How does a small helical protein grip a face built largely of β-strands? On our target, a DUF3168 domain-containing protein, that face mixed aromatic and aliphatic side chains with polar and acidic ones. A binder had to cover the greasy patches without stranding the polar groups from water.

The target sequence: MLTKEKLKELLDSLKICVNEGIQNDRNAKLFPRLVYFENEWSSVLSSGDEYQSTVTYQVSFFSKTPRHAKLLELKKKLADEGLYIPIFHEYIESEQMIHSTFVVTVLEDL

The starting 65-residue binder: MSERERYAVRNFRRFAAMTAAQLGRPGRPFPEERVRRDLELSLKYGIPYPVSPEEFERVLRAVLS

The two are predicted to dock like this:
Amino acid sequence: MLTKEKLKELLDSLKICVNEGIQNDRNAKLFPRLVYFENEWSSVLSSGDEYQSTVTYQVSFFSKTPRHAKLLELKKKLADEGLYIPIFHEYIESEQMIHSTFVVTVLEDL
Amino acid sequence: MSERERYAVRNFRRFAAMTAAQLGRPGRPFPEERVRRDLELSLKYGIPYPVSPEEFERVLRAVLS
């Protein structure tokens, strides 16, 4: 399972605007951009019976181009980590943009 | 409901379904207070535009129906 630190490194490696839990007005005009935030805390038993916390993150990728090169890079980096997570895409006509969404669960100490 | 509000409902439901599937949980109703808190986060961060209090309440009502 991916750690929170590895998730952050993965997203930052795309060299685009990435925000955790905060959209400021300047960043809301940048494309492409990523916004992610936690929505669920849970627990798993690890090998050796140690109790570990997990956090599920909601991830939004906003772009002006279908199949954006950075989105394809993101998909590949997730797959390189063994994460074959479905990514859903929707064109938002009122905003003239594409919203790509997925969720990812990570190991994170709370 | 406006197109933006319908999108907000779809987006919220999509993330909820993806989360349930990833965690291996069946869909089940949640208390209204839990739904309200989750929607607050979803509309603050998970859509590309700000939402007024009136729009929030309309979206919440739609999600609960």

All structures and outcomes here were computed, and only experiments could confirm them.

At the start, the binder's first helix lay against the target's strands, while its second helix and the following loop reached toward target Phe37 and Glu95. Each step modified the template, meaning the best binder so far.

## Step 1: Positions 34 and 41

In this binder, R34P with L41V sharply reduced predicted binding. Binder Arg34 had formed a salt bridge with target Glu40, and Leu41 had rested on target Phe37. The variant found no reliable pose. Both substitutions could have strained the second helix, since proline lacks a backbone NH and valine is a poor helix former.

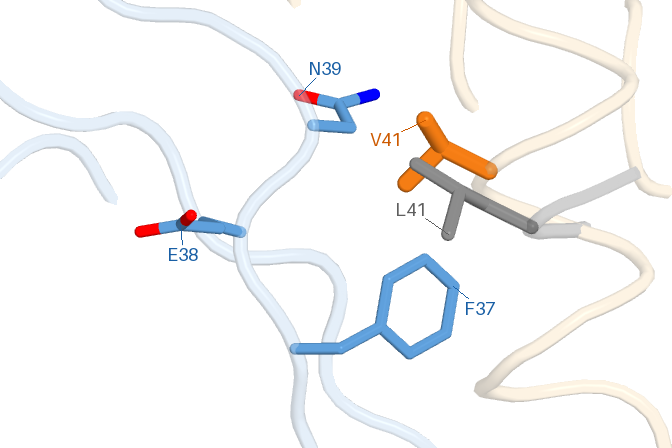
L41V near target Phe37, Glu38 and Asn39, with the old side chain gray, the new one orange and target residues blue. Throughout, dashed lines are the polar contacts of just the one model drawn; a bond that most other predictions lack is treated as absent in the text.

## Step 2: Positions 7 and 41

The Y7S and L41F pair seemed to hurt predicted binding badly. Binder Tyr7 had covered target Ile92 and hydrogen-bonded to target His99. Serine kept a hydroxyl but lacked the ring and the reach, while phenylalanine added bulk beside target Phe37. With no dependable pose, either could have been responsible.

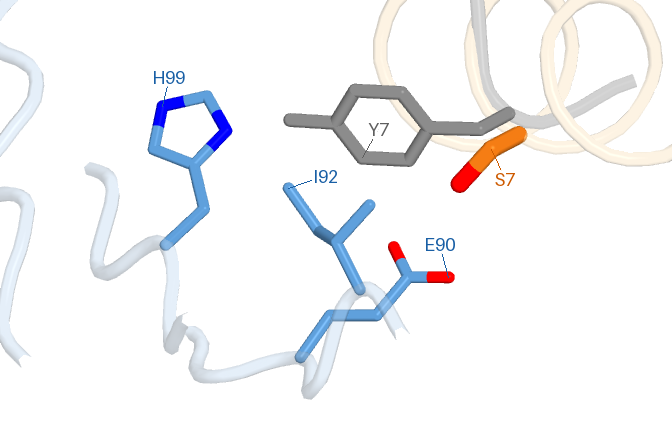
Y7S, overlaid on the template's pose, near target Glu90, Ile92 and His99.

## Step 3: Positions 15 and 41

The F15E, L41M variant might well bind far less tightly than the template, the model suggested. Binder Phe15 had lain across target Gln58, Val59, Thr101 and Val103. No convincing complex emerged. Burying a carboxylate there would probably be costly, though methionine at 41 may have contributed.

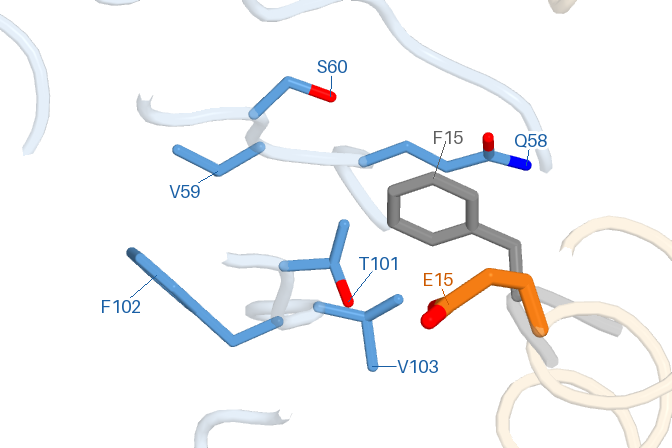
F15E, overlaid on the template's pose, near target Gln58, Thr101 and Val103.

## Step 4: Positions 18, 34, 38 and 49

Compared with the template, the binder carrying M18Q, R34Q, D38S and Y49F showed a gain in predicted affinity. Binder Met18 had leaned on target Phe102 and Val103. Glutamine still touched Val103, reached target Phe88, and hydrogen-bonded to the target backbone at Pro86 and Val103. An amide suits exposed backbone because it can both donate and accept hydrogen bonds.

Binder Gln34 gave up the salt bridge to target Glu40 and, along with Ser38, settled against target Trp41. Binder Phe49 added contact with target Ile92. No single substitution could claim the credit, and all four entered the template.

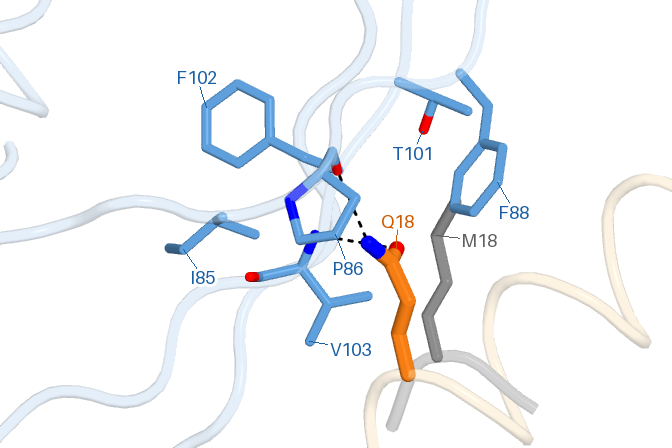
M18Q near target Pro86, Phe88, Phe102 and Val103.

## Step 5: Positions 11, 23, 37 and 48

For N11D, L23A, R37L and P48R, the computed verdict was a heavy loss. Binder Asn11, Leu23 and Pro48 had only grazed the target, but Arg37 had paired with target Glu40. Leucine could not supply that charge, and arginine at 48 brought one toward a mostly nonpolar patch. The lack of a reliable pose left the cause open.

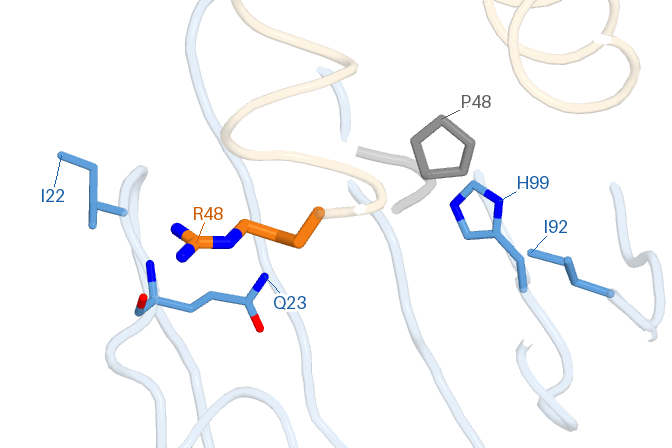
P48R, overlaid on the template's pose, near target Ile22, Gln23, Ile92 and His99.

## Step 6: Positions 15 and 22

The F15T, Q22W variant probably bound much worse, by the model's estimate. Binder Thr15 kept target Gln58 and Val103 but lost the ring's contacts with Asn39 and Trp41. Binder Trp22 lay against target Ile85, Val104 and Thr105, giving up glutamine's hydrogen bonds to Val103 and Thr105. The new nonpolar contacts apparently did not repay the losses.

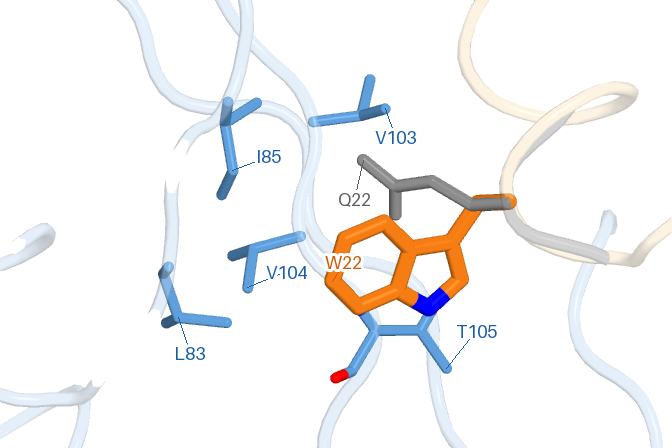
Q22W near target Ile85, Val103, Val104 and Thr105.

## Step 7: Position 11

In this binder, N11Y alone cut predicted binding sharply. Binder Asn11 had merely brushed target Gln58, His99 and Thr101. Tyrosine pressed on all of them and hydrogen-bonded to Gln58. These added contacts did not explain the result; perhaps the ring crowded a polar spot.

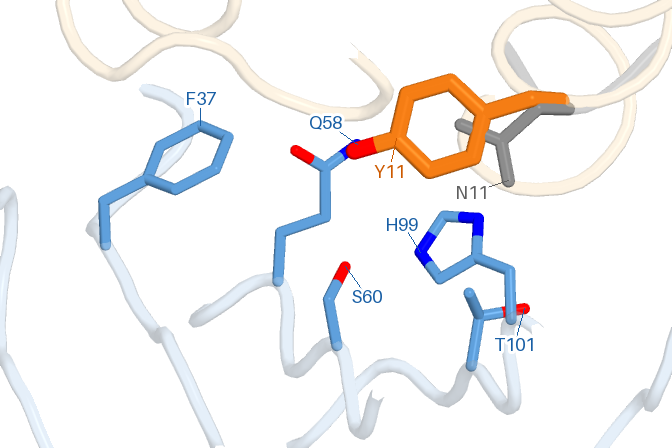
N11Y near target Gln58, His99 and Thr101.

## Step 8: Positions 12, 22, 23 and 34

Together, F12L, Q22H, L23E and Q34L seemed to do great harm to modelled binding. Binder Phe12 and Gln34 had touched target Trp41, with Leu23 nearby, and Gln22 had hydrogen-bonded to target Val103 and Thr105. No trustworthy pose remained. Disturbing the tryptophan's surroundings and replacing a flexible amide were both plausible causes.

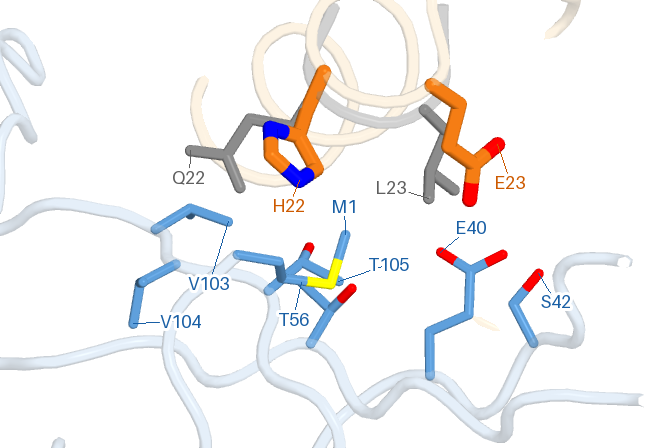
Q22H and L23E near target Glu40, Thr56, Val103 and Thr105.

## Step 9: Positions 11 and 47

The N11Q, I47W variant was predicted to bind less tightly than the template. Binder Gln11 gained a hydrogen bond to target His99. But where binder Ile47 had nestled against target Val35, Phe37 and Phe62, tryptophan only skimmed Gln23, possibly because it was too large to fit.

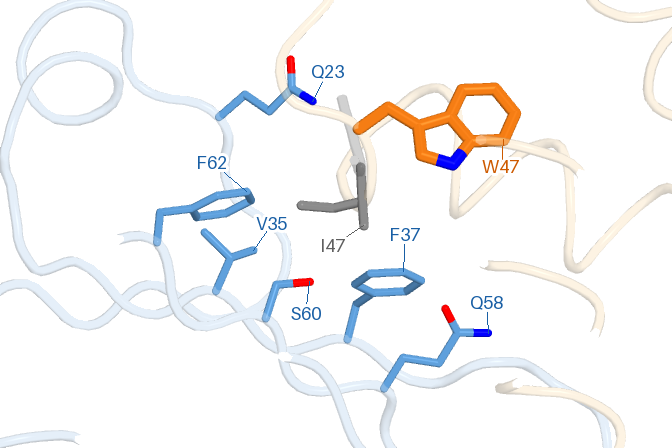
I47W near target Gln23, Val35, Phe37 and Phe62.

## Step 10: Positions 14 and 18

Against the template, the binder carrying R14K and Q18L showed a large loss of computed affinity. Binder Arg14 had lain on target Phe88 while pairing with Glu90. Lysine kept the charge without the flat guanidinium, and leucine could not reproduce Gln18's hydrogen bonds to the target backbone. Either might explain why no stable pose was found.

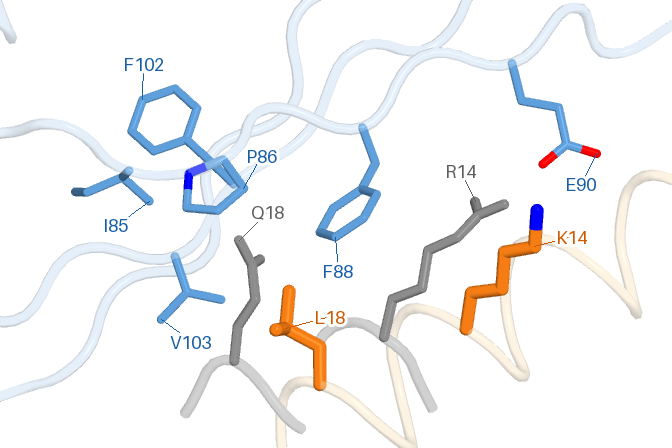
Q18L and R14K, overlaid on the template's pose, near target Pro86, Phe88, Glu90 and Val103.

## Step 11: Positions 15, 19, 34 and 47

The predicted verdict on F15S, T19R, Q34Y and I47F was a steep loss. Binder Ser15 traded broad ring contact for a hydrogen bond to target Gln58. Binder Arg19 still bonded to target Asn39 and Tyr34 bonded to Glu40, but both positions let go of target Trp41. Binder Phe47 hardly engaged the target. Polar contacts seemed a poor exchange for so much packing.

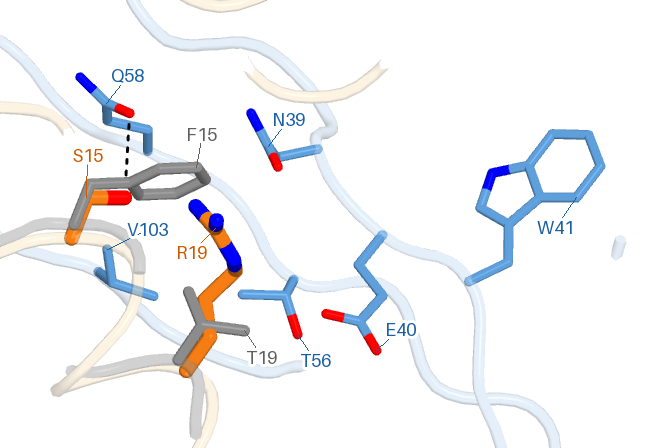
T19R and F15S near target Asn39, Trp41, Gln58 and Val103.

## Step 12: Position 20

The A20L variant probably bound worse, according to the model. Neither alanine nor leucine at this spot on the binder's first helix touched the target consistently, so the contacts offered no explanation.

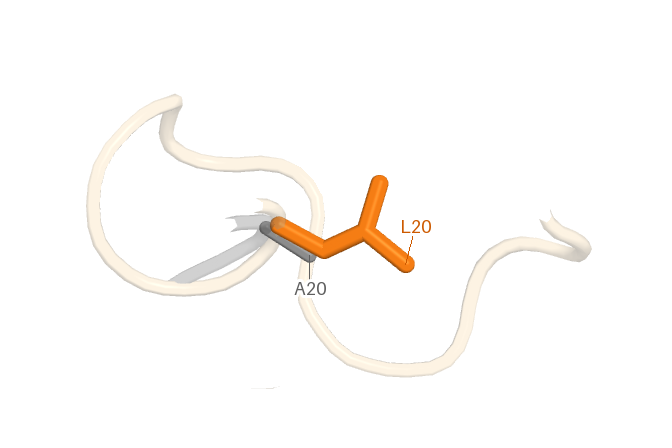
A20L, with no target residue close enough to be drawn.

## Step 13: Positions 47 and 49

In this binder, I47K with F49Y greatly reduced expected binding. Binder Lys47 abandoned target Val35, Phe37 and Phe62, as a charged side chain might beside such a greasy patch. Binder Tyr49 kept target Glu95 but lost Ile92.

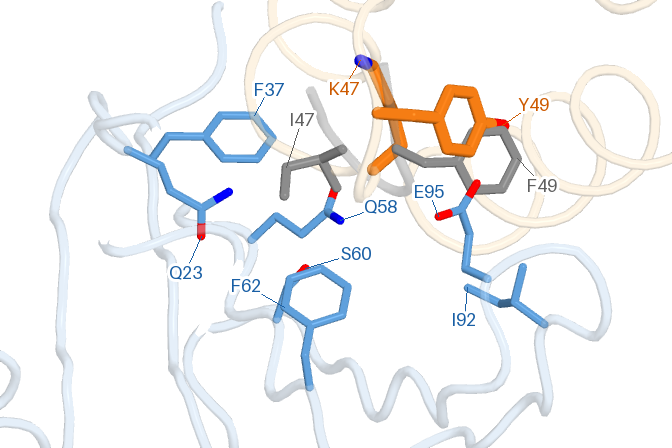
I47K and F49Y near target Phe37, Phe62, Ile92 and Glu95.

## Step 14: Positions 30, 41, 42 and 48

The F30G, L41N, S42I and P48S combination seemed to hurt severely in the prediction. Binder Phe30 had rested on target Trp41, and Leu41 and Ser42 on target Phe37. The variant could not be placed with confidence. It had shed nonpolar surface at 30 and 41, and glycine and serine may also have loosened the binder's loops.

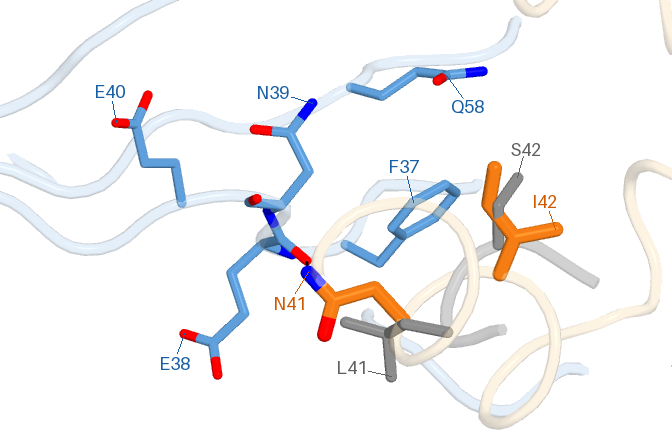
L41N and S42I near target Phe37, Asn39 and Gln58.

## Step 15: Positions 12, 22, 30 and 41

With F12V, Q22F, F30W and L41Q, the binder might well hold the target far less tightly, as modelled. These substitutions resized binder rings that had touched target Trp41, removed the amide facing target Thr105, and put a polar group where leucine had met target Phe37. No credible pose survived to separate their effects.

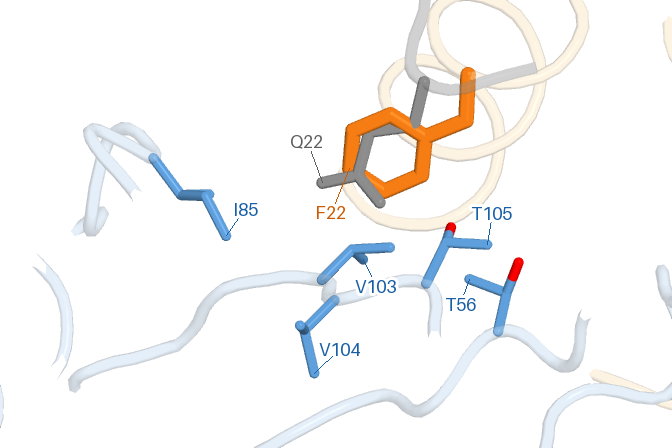
Q22F, overlaid on the template's pose, near target Val103, Val104 and Thr105.

## Step 16: Position 47

Relative to the template, the binder carrying I47L showed a gain in predicted affinity. Binder Leu47 made a backbone hydrogen bond to target Gln23 but no longer packed steadily on Val35, Phe37 and Phe62. The contacts alone did not explain the gain; moving the side chain's branch point may have eased the loop's fit. Leucine joined the template.

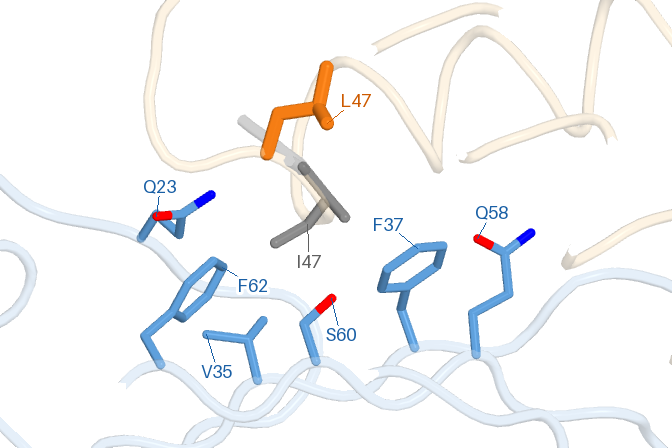
I47L near target Gln23, Val35, Phe37 and Phe62.

## Step 17: Positions 2 and 28

For S2T and R28E, the computed verdict was a gain. Binder position 2 made no steady target contact before or after. Binder Glu28 lay against target Trp41, which arginine had not done, and Thr19 also met that ring. Meanwhile, binder Gln18 shifted its hydrogen bonding from target Val103 to Thr101, and Gln22 lost its bond to the Val103 backbone. Fuller enclosure of the tryptophan may have helped, though neither substitution was tested alone. Both were carried forward.

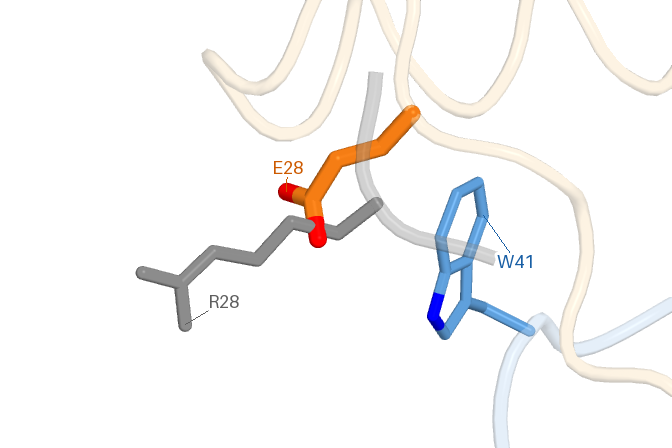
R28E beside target Trp41.

## Step 18: Positions 11 and 23

The N11Y, L23D variant probably bound far worse, the model indicated. Binder Tyr11 again hydrogen-bonded to target Gln58. Binder Leu23 had by now come to rest on target Trp41; aspartate lost that contact, as did binder Ala20 and Glu28, although Phe15 and Ala16 moved onto the ring. Tyrosine had already been unfavorable alone, so aspartate's share was uncertain.

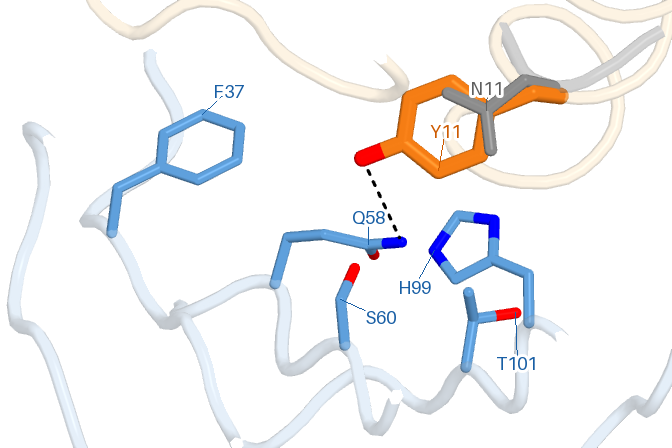
N11Y near target Gln58, His99 and Thr101.

## What the predictions favored

The best design came from step 17 and carried S2T, M18Q, R28E, R34Q, D38S, I47L and Y49F. Its modelled interface was confident, and it was predicted to bind far better than the starting binder.

The final sequence: MTERERYAVRNFRRFAAQTAAQLGRPGEPFPEEQVRRSLELSLKYGLPFPVSPEEFERVLRAVLS

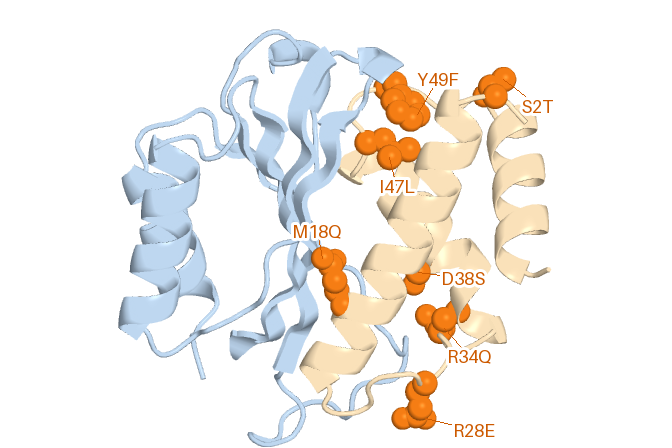
The final complex, with the target pale blue, the binder pale orange and side chains that differ from the start as orange spheres.

Along the binder's first helix, the predictions favored aromatic rings at 7 and 15, over target Ile92 and Val103 respectively. Arginines at 4, 10 and 14 met target Glu95 and Glu90. Glutamines sat at 18 and 22, the former hydrogen-bonding to target Thr101 and the latter resting on Val103.

Target Trp41 was enclosed by binder Thr19, Ala20, Leu23, Glu28, Phe30 and Pro31. Binder Leu41 and Tyr45 covered target Phe37, small serines at 38 and 42 supplied hydrogen bonds, and Pro48 lay on target Phe62 and Met97. Leucine was preferred at 47.

The clearest things to avoid were tyrosine at 11 and leucine at 20, each unfavorable alone. Replacing Phe15, Gln22 or Leu41, or putting an aromatic or lysine at 47, always accompanied a predicted loss, but only in combination with other substitutions. Overall, the predictions favored preserving the nonpolar anchors and using modestly sized polar side chains around them.